# Side-chain swaps in a nanobody against a Methanothrix acetyltransferase

The target is a putative N-acetyltransferase from an unclassified Methanothrix. The site spans helices, strands and loops, and mixes aromatic and aliphatic surfaces with charged groups and accessible backbone.

Target sequence: MTPCSREFSVRQARLSDLPSLMEIEAQCFPEETAFPQGMFVFLIRNARTLVAFKHTGELAGFIIGYPSGRTGIIYTLDVAPIFRRRGLATLLLSSLEVELGRCGARRFRLEAARDDPVARHLYRQAGYVEKEALRDYYGPGRWAVRMWKEALP

Starting nanobody sequence: QVQLVETGGGLVQPGGSLRLSCTASGFSIDDYLMNWVRQAPGKGLEWLSGIIGEPGFIYYADSVKGRFTISRDNAKNTLYLQMNSLQPDDTAVYFCAKQAPHRVSLYGSGSEVIWGQGTQVTVSS

In silico complex, binder last:
């Protein structure tokens, strides 16, 4: 079995990736909550948007973040369902952290659903610490936890 | 307790301007993707503009770019849409919408979109 780093690579998103990004988004989120096309165009152009792809060219996931002062914000992380549990979320997250660090981030921040133990475990394993509860962040009764990680010197 | 209230709609002549306001209660708007969305008679939803983060990432639909400007006042917890050069096909109900950014997607953990009641904008002579 080929290790994840040999099967997949990470790069900056391009506008030509838009159809694939929207397809992954649709697999990951209901239509009512999926990001609209105009938002993806904006994020590709202005945020740090990274894609994971197979050597055959197929996109498997993406991550979006941006610097806010000395804090790197992890905005969203999508892995297509058929590619999950192969370390892609970890690969995308670490790649974005390197990129945000190059932009001057001294710490990273994200939010995860309080009732999503898989996501919370992923981020804890990546060195994130839960600090704040955010009431109704994802909708009525749907709390988030805000998590932080210090950037290495 | 979470509430969005839009104001500022009305009747305006072609070429005119309106400023819509959306006052939020029960949450801080600078933590969320805040959007303006409209629905013209007999049509689906059109996502017009949104703002998130600090210093604020802003997007616009091509149909309104250059004519509409989104802004917010965090101290008043209020989102704005300045609409210039209005035309009859801008006639619609305009909604403010709150949406949390997505994080790791693991099916069934999507964010609800929270809507205001909407405000009618009518552009006619």
């Amino acid at each position: 079995m080929t290790p994840c780093s040999r099967e997949f690579s990470v790069r900056q998103a391009r506008l030509s990736d838009l159809p694939s990004l929207m397809e992954i988004e649709a697999q990951c989120f209901p239509e009512e909550t999926a990001f609209p096309q105009g938002m993806f165009v904006f994020l590709i152009r202005n945020a740090r948007t990274l894609v994971a792809f197979k050597h055959t060219g197929e996109l498997a996931g993406f991550i979006i973040g941006y610097p806010s002062g000395r804090t790197g914000i992890i905005y969203t992380l999508d892995v297509a369902p058929i590619f999950r549990r192969r370390g892609l979320a970890t690969l995308l997250l670490s790649s974005l952290e390197v990129e945000l660090g190059r932009c001057g981030a001294r710490r990273f921040r994200l939010e995860a659903a309080r009732d999503d133990p898989v996501a919370r475990h992923l981020y804890r394993q990546a060195g994130y610490v839960e600090k704040e509860a955010l009431r109704d962040y994802y909708g009525p009764g749907r709390w988030a936890v805000r998590m932080w990680k210090e950037a290495l010197p | 307790q979470v509430q969005l209230v839009e104001t500022g709609g009305g009747l305006v002549q072609p070429g005119g301007s309106l400023r819509l306001s959306c006052t939020a209660s029960g949450f801080s708007i600078d933590d969320y993707l805040m959007n303006w969305v409209r629905q013209a008679p007999g049509k689906g939803l059109e996502w017009l503009s949104g703002i998130i983060g600090e210093p604020g990432f802003i997007y616009y639909a091509d149909s309104v770019k250059g004519r509409f400007t989104i802004s917010r006042d965090n101290a008043k917890n209020t989102l704005y849409l300045q609409m210039n050069s209005l035309q009859p096909d801008d006639t619609a109900v305009y909604f403010c919408a709150k949406q949390a950014p997505h994080r790791v997607s693991l099916y069934g953990s999507g964010s609800e979109v929270i809507w205001g009641q909407g405000t009618q904008v009518t552009v006619s002579s």

Residues are numbered sequentially along each chain, without an antibody numbering scheme. At the start, the nanobody's CDR2 lies against target M39, F42, Y66 and Y75, while CDR3 reaches target L77, Y123 and the loop from D136 to P140. Every structure and every effect on binding described here is predicted by computation, not measured. Each design adds one or more swaps to the incumbent, the best design up to that point, and is compared with it.

## CDR3 at the target's Y138 loop and Y123 helix

The first design carries I114P, at a CDR3 position whose isoleucine rests against target P140. Predicted binding is essentially unchanged, and the starting nanobody remains the incumbent. The proline finds no lasting partner, although new contacts appear elsewhere, including binder E54 with target S68 and binder P55 with target Y66. The contact with P140 seems to be dispensable.

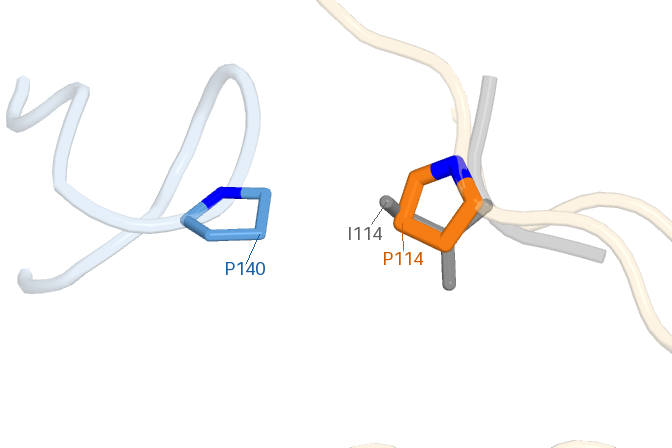
The I114P swap beside target P140, with the old side chain in gray, the new one in orange and the target in blue. Each close-up shows one of several predicted models, with close polar atoms joined by dashes; the text follows the consensus of the predictions, so the two can differ.

E112L replaces a binder glutamate that touches target G139 and forms a backbone-to-backbone hydrogen bond with target Y138. The result is neither a predicted gain nor a loss, and the swap is set aside. Leucine keeps both interactions, probably because they depend more on the path of the main chain than on the side chain.

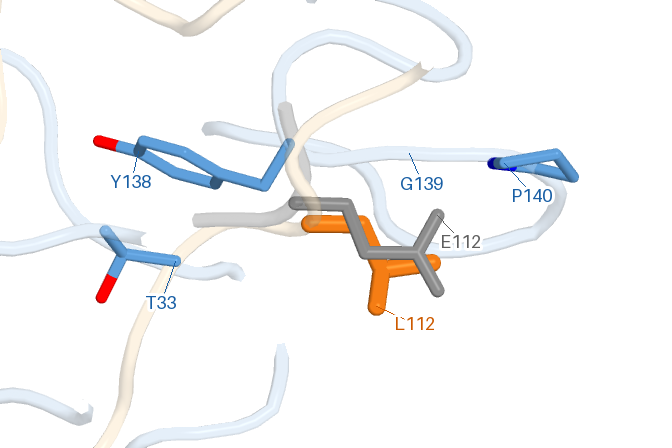
The E112L swap with target T33, Y138, G139 and P140.

Binder V104 sits against target L77 and Y123, and V104Q makes it longer and polar. This design is predicted to bind about as well as the incumbent, which stays. Glutamine keeps Y123 and exchanges L77 for target A119, apparently an even trade.

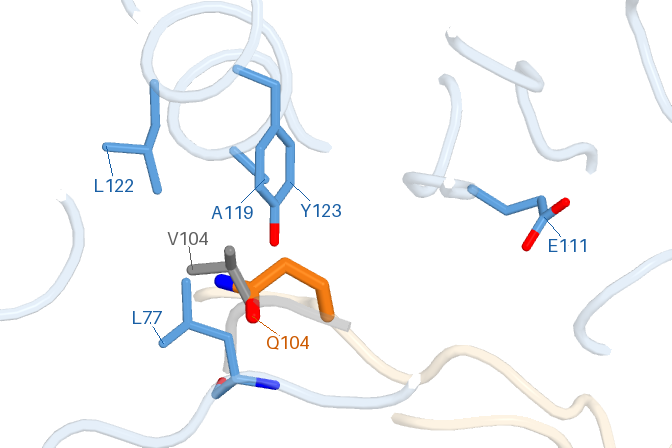
The V104Q swap among target L77, A119, L122 and Y123.

A100F puts an aromatic ring where a binder alanine meets target Y137 and Y138. A predicted loss follows, so alanine is retained. Phenylalanine touches the same tyrosines, but binder E112 loses its backbone bond to Y138 and binder S105 leaves target F29, despite added contacts at binder V104. The ring may be too bulky to fit without displacing other parts of CDR3.

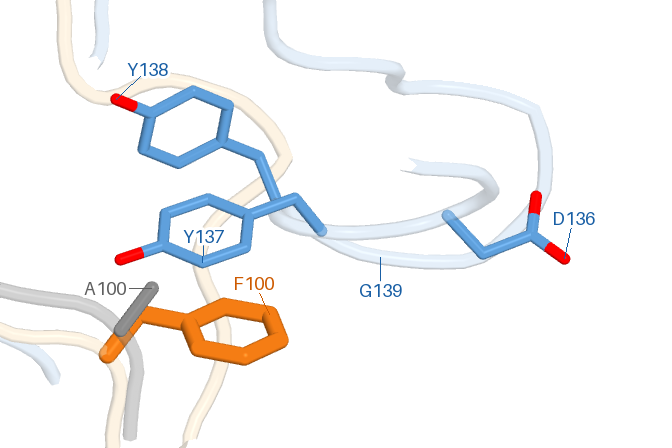
The A100F swap beside target residues D136 to G139.

V104A trims the binder valine that contacts target L77 and Y123 to a methyl side chain. The predicted gain is large, and this design becomes the incumbent. Alanine nestles against target L110 and Y123, and its backbone hydrogen-bonds to Y123 and to the backbone of target E111. In CDR2, binder E54 gains a salt bridge to target R109 and a bond from its backbone to target Y66, which binder P55 now also touches. Since glutamine brought no predicted benefit here, the likely explanation is size: a small residue lets the main chain approach the target strand closely enough to pair with it.

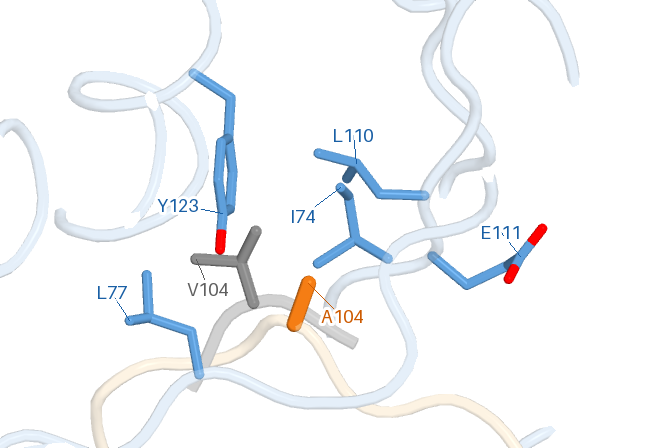
The V104A swap among target L77, L110, E111 and Y123, with the old binder laid onto the new pose.

## The middle and returning arm of CDR3

S109Q and V113T are made together. Binder S109 hydrogen-bonds to target R142 and, through its backbone, to target T33, while binder V113 only grazes target E32 and T33. The pair produces a large predicted loss and is dropped. Q109 keeps the R142 bond but not the one to T33, T113 just brushes E32, and binder E54 and P55 lose their contacts with target Y66. The loop may sit differently without its link to T33, though neither swap can be blamed alone.

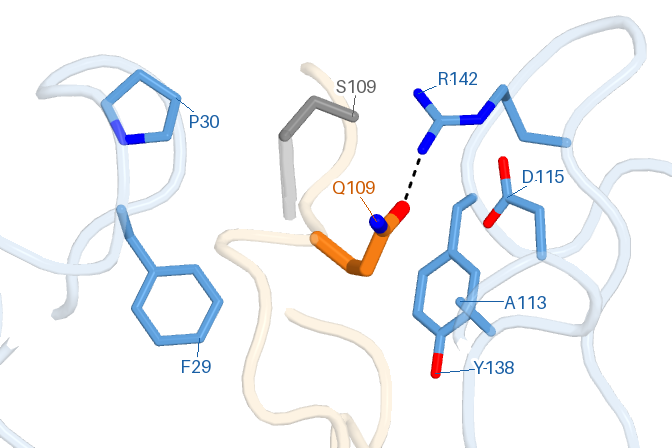
The S109Q swap with target F29, P30, Y138 and R142.

The next design combines R103W and Y107L. Binder R103 forms salt bridges with target E25 and D78, hydrogen-bonds to target Y75 and T76, and lies along target F29, F35 and Y138. Binder Y107 touches target R84 and V118, with a backbone bond to target D116. Predicted binding suffers a large loss, and the incumbent stands. The pose shifts: tryptophan lies toward target A112, A113, D116 and A119, keeping only Y138 among the old partners, and leucine retains only V118. Removing a positive charge from an acidic site is a plausible cause, but its effect cannot be separated from that of Y107L.

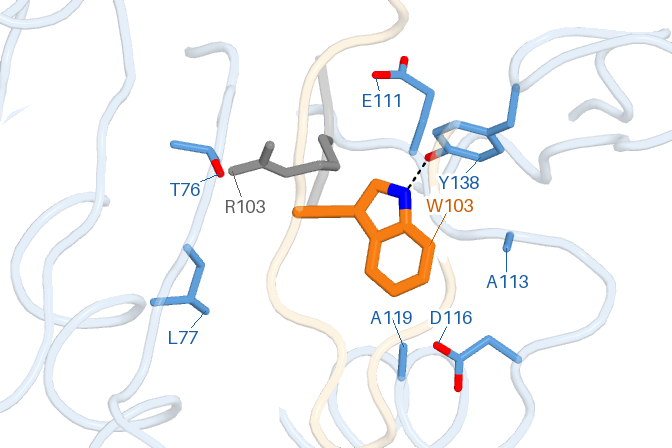
The R103W swap with target T76, A113, D116, A119 and Y138.

H102Q is paired with V113N. Binder H102 fits among target Y66, I73, Y75 and E111, hydrogen-bonding to Y66 and E111, whereas binder V113 skims target E32 and T33. The outcome is a large predicted loss, and neither swap is kept. Glutamine holds on to I73 and a backbone bond to target Y138 and adds a bond to target Y137, but gives up the ring's other partners. N113 makes little contact, and the salt bridge from binder E54 to target R109 disappears. This suggests that a ring is useful at position 102, although V113N may share responsibility.

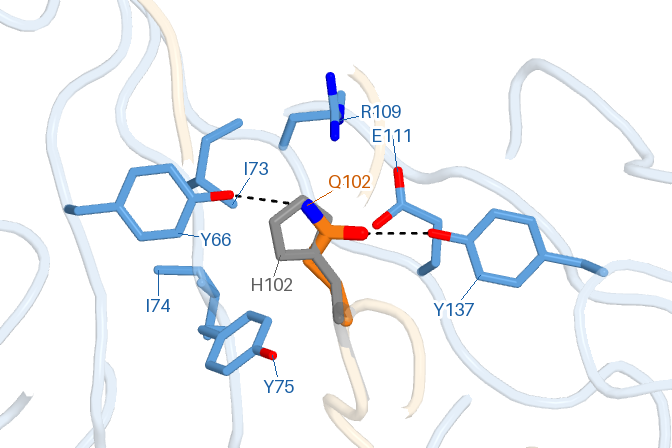
The H102Q swap among target Y66, I73, Y75, E111 and Y137.

## The margins of the interface

N35V changes a binder CDR1 asparagine that has no persistent contact with the target. It brings a large predicted loss and is discarded. Valine does not engage the target either, yet binder E54 and P55 lose their hold on target R109 and Y66 while other contacts form. Local contacts do not explain the result; N35 may help support the binding loops from within the nanobody.

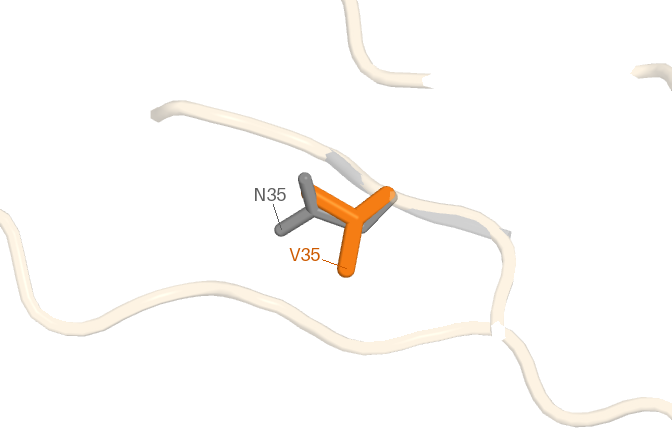
The N35V swap, with the old binder laid onto the new pose and no target residue near enough to draw.

S111A removes the hydroxyl from a binder serine in light contact with target T33, Y137 and Y138. The design shows a predicted loss, so serine stays. Alanine settles against Y138, but the same contacts of binder E54 and P55 vanish. Why so small a swap should affect CDR2 is unclear.

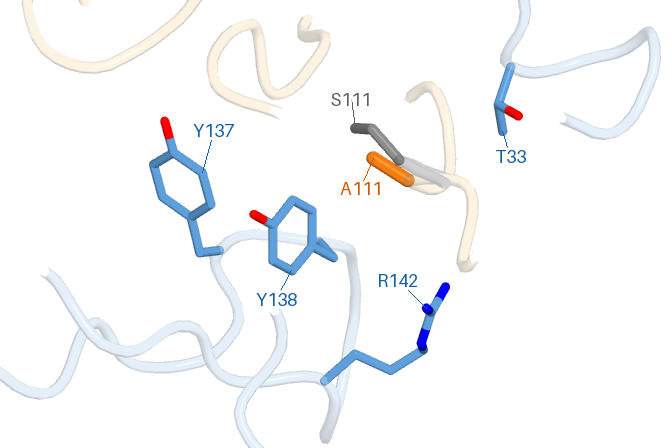
The S111A swap near target T33, Y137, Y138 and R142.

## The aromatic surfaces around target Y75 and F29

In CDR2, I52V shortens a side chain that touches target M39 and Y75. Predicted binding holds level, and the incumbent is unchanged. Valine makes no steady contact, and binder F57 and Y59 lose their contacts with target Y66 and F42, respectively. The isoleucine's hydrophobic packing therefore appears to contribute little.

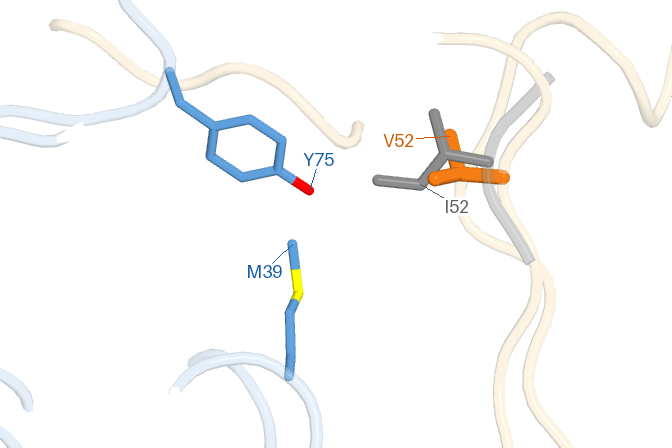
The I52V swap with target M39 and Y75.

H102Y enlarges the binder ring that lies among target Y66, I73, Y75 and E111. This gives a predicted gain, and the swap joins V104A in a new incumbent. Tyrosine presses against I73, Y75 and E111 and keeps the backbone bond to target Y138, without histidine's hydrogen bonds to Y66 and E111. Aromatic packing probably matters more here than those bonds, a reading consistent with the design containing H102Q.

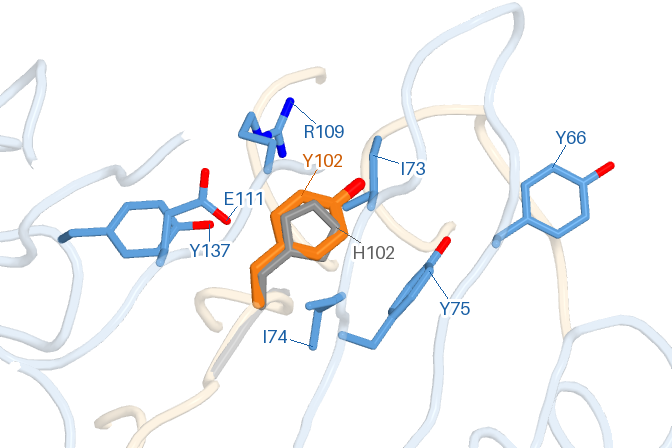
The H102Y swap among target Y66, I73, Y75, R109 and E111.

In this incumbent, binder S111 rests on target Y138, and S111W replaces it with a bulky indole. The swap registers a predicted loss and is not carried forward. Tryptophan reaches target F29 and A113 as well as Y138, while binder Q99 parts from target F35 and binder E112 from target G139. The extra packing may not repay the disturbance to the rest of the loop.

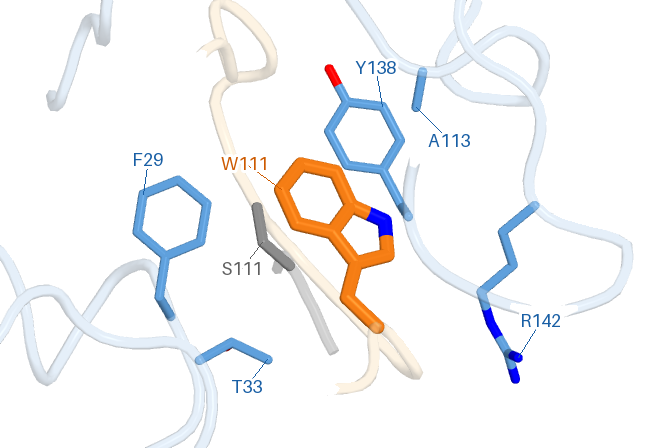
The S111W swap with target F29, A113 and Y138, with the old binder laid onto the new pose.

I52D and S111Y together alter the binder isoleucine on target M39 and Y75 and the binder serine on target Y138. A predicted gain makes this design the incumbent, with both swaps retained. D52 hydrogen-bonds to Y75, and Y111 lies against target F29, T33 and Y138. Binder E54 gains a hydrogen bond to target S68, although binder R103 loses its salt bridge to target D78. Aspartate may offer Y75 a useful polar partner, and tyrosine may fill space more comfortably than tryptophan, but neither swap is tested alone.

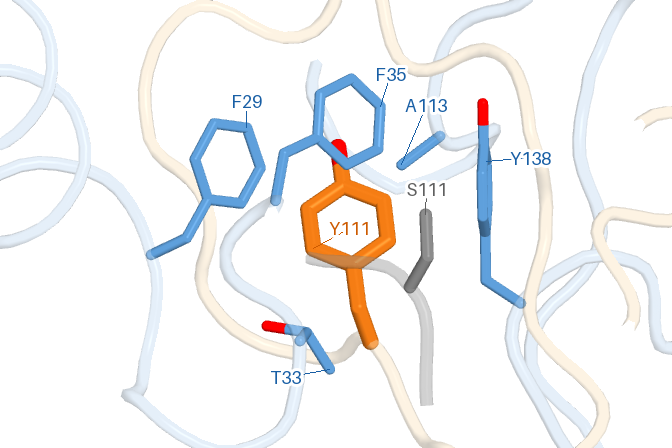
The S111Y swap among target F29, T33, F35 and Y138.

F57I removes a CDR2 ring that contacts target F42, L43, Y66 and Y75. The effect is a predicted loss, and phenylalanine is kept. Isoleucine reaches only F42 and Y66, and binder E54 loses its packing against target S68 and its backbone bond to Y75. A smaller, branched side chain probably cannot span this broad, largely aromatic patch.

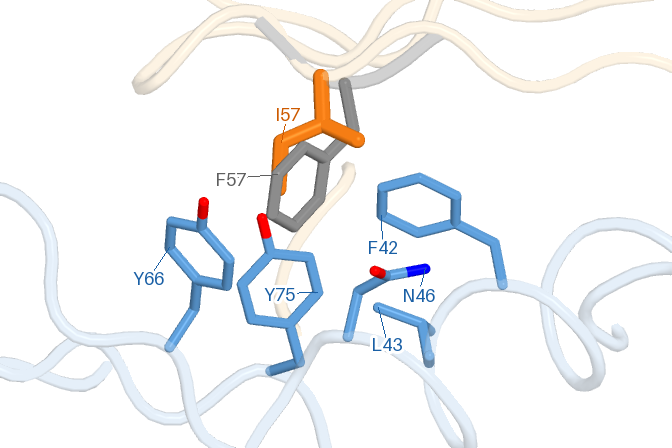
The F57I swap with target F42, L43, Y66 and Y75.

## The interface as a whole

The best design carries I52D, H102Y, V104A and S111Y. It shows a large predicted gain over the starting nanobody, and its interface is modelled with confidence.

Final sequence: QVQLVETGGGLVQPGGSLRLSCTASGFSIDDYLMNWVRQAPGKGLEWLSGIDGEPGFIYYADSVKGRFTISRDNAKNTLYLQMNSLQPDDTAVYFCAKQAPYRASLYGSGYEVIWGQGTQVTVSS

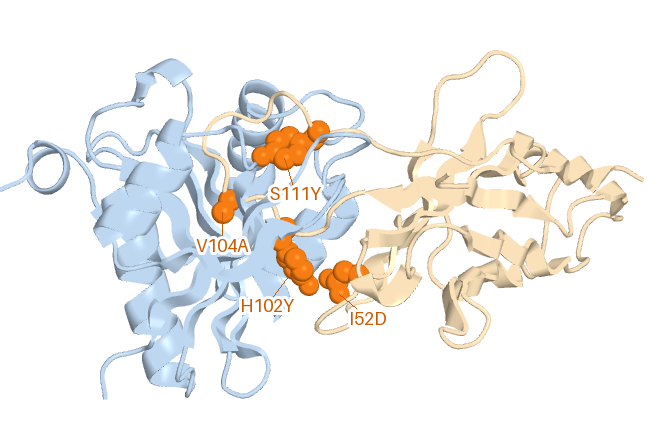
The final complex, with the target in pale blue, the binder in pale orange and the side chains that differ from the start as orange spheres.

The predictions favor a CDR3 whose backbone can pair with the target's, at target C28, Y75, E111 and Y138. A small residue at binder position 104 is the clearest preference, with an aromatic ring, best tyrosine, at binder 102. Arginine at binder 103, facing target E25, appears worth keeping, though it is only replaced alongside another swap.

In CDR2, the models favor phenylalanine at binder 57 over the patch around target F42 and Y66. Each design with a predicted gain also has the salt bridge from binder E54 to target R109, which is missing in several predicted losses, although E54 itself is never swapped. Aspartate at binder 52 and tyrosine at binder 111 are favored as a pair, and binder positions 112 and 114 tolerate the swaps tried. The predictions argue against a bulky ring at binder 100, alanine or tryptophan at binder 111, and valine in place of binder N35, even though that residue has no steady contact with the target.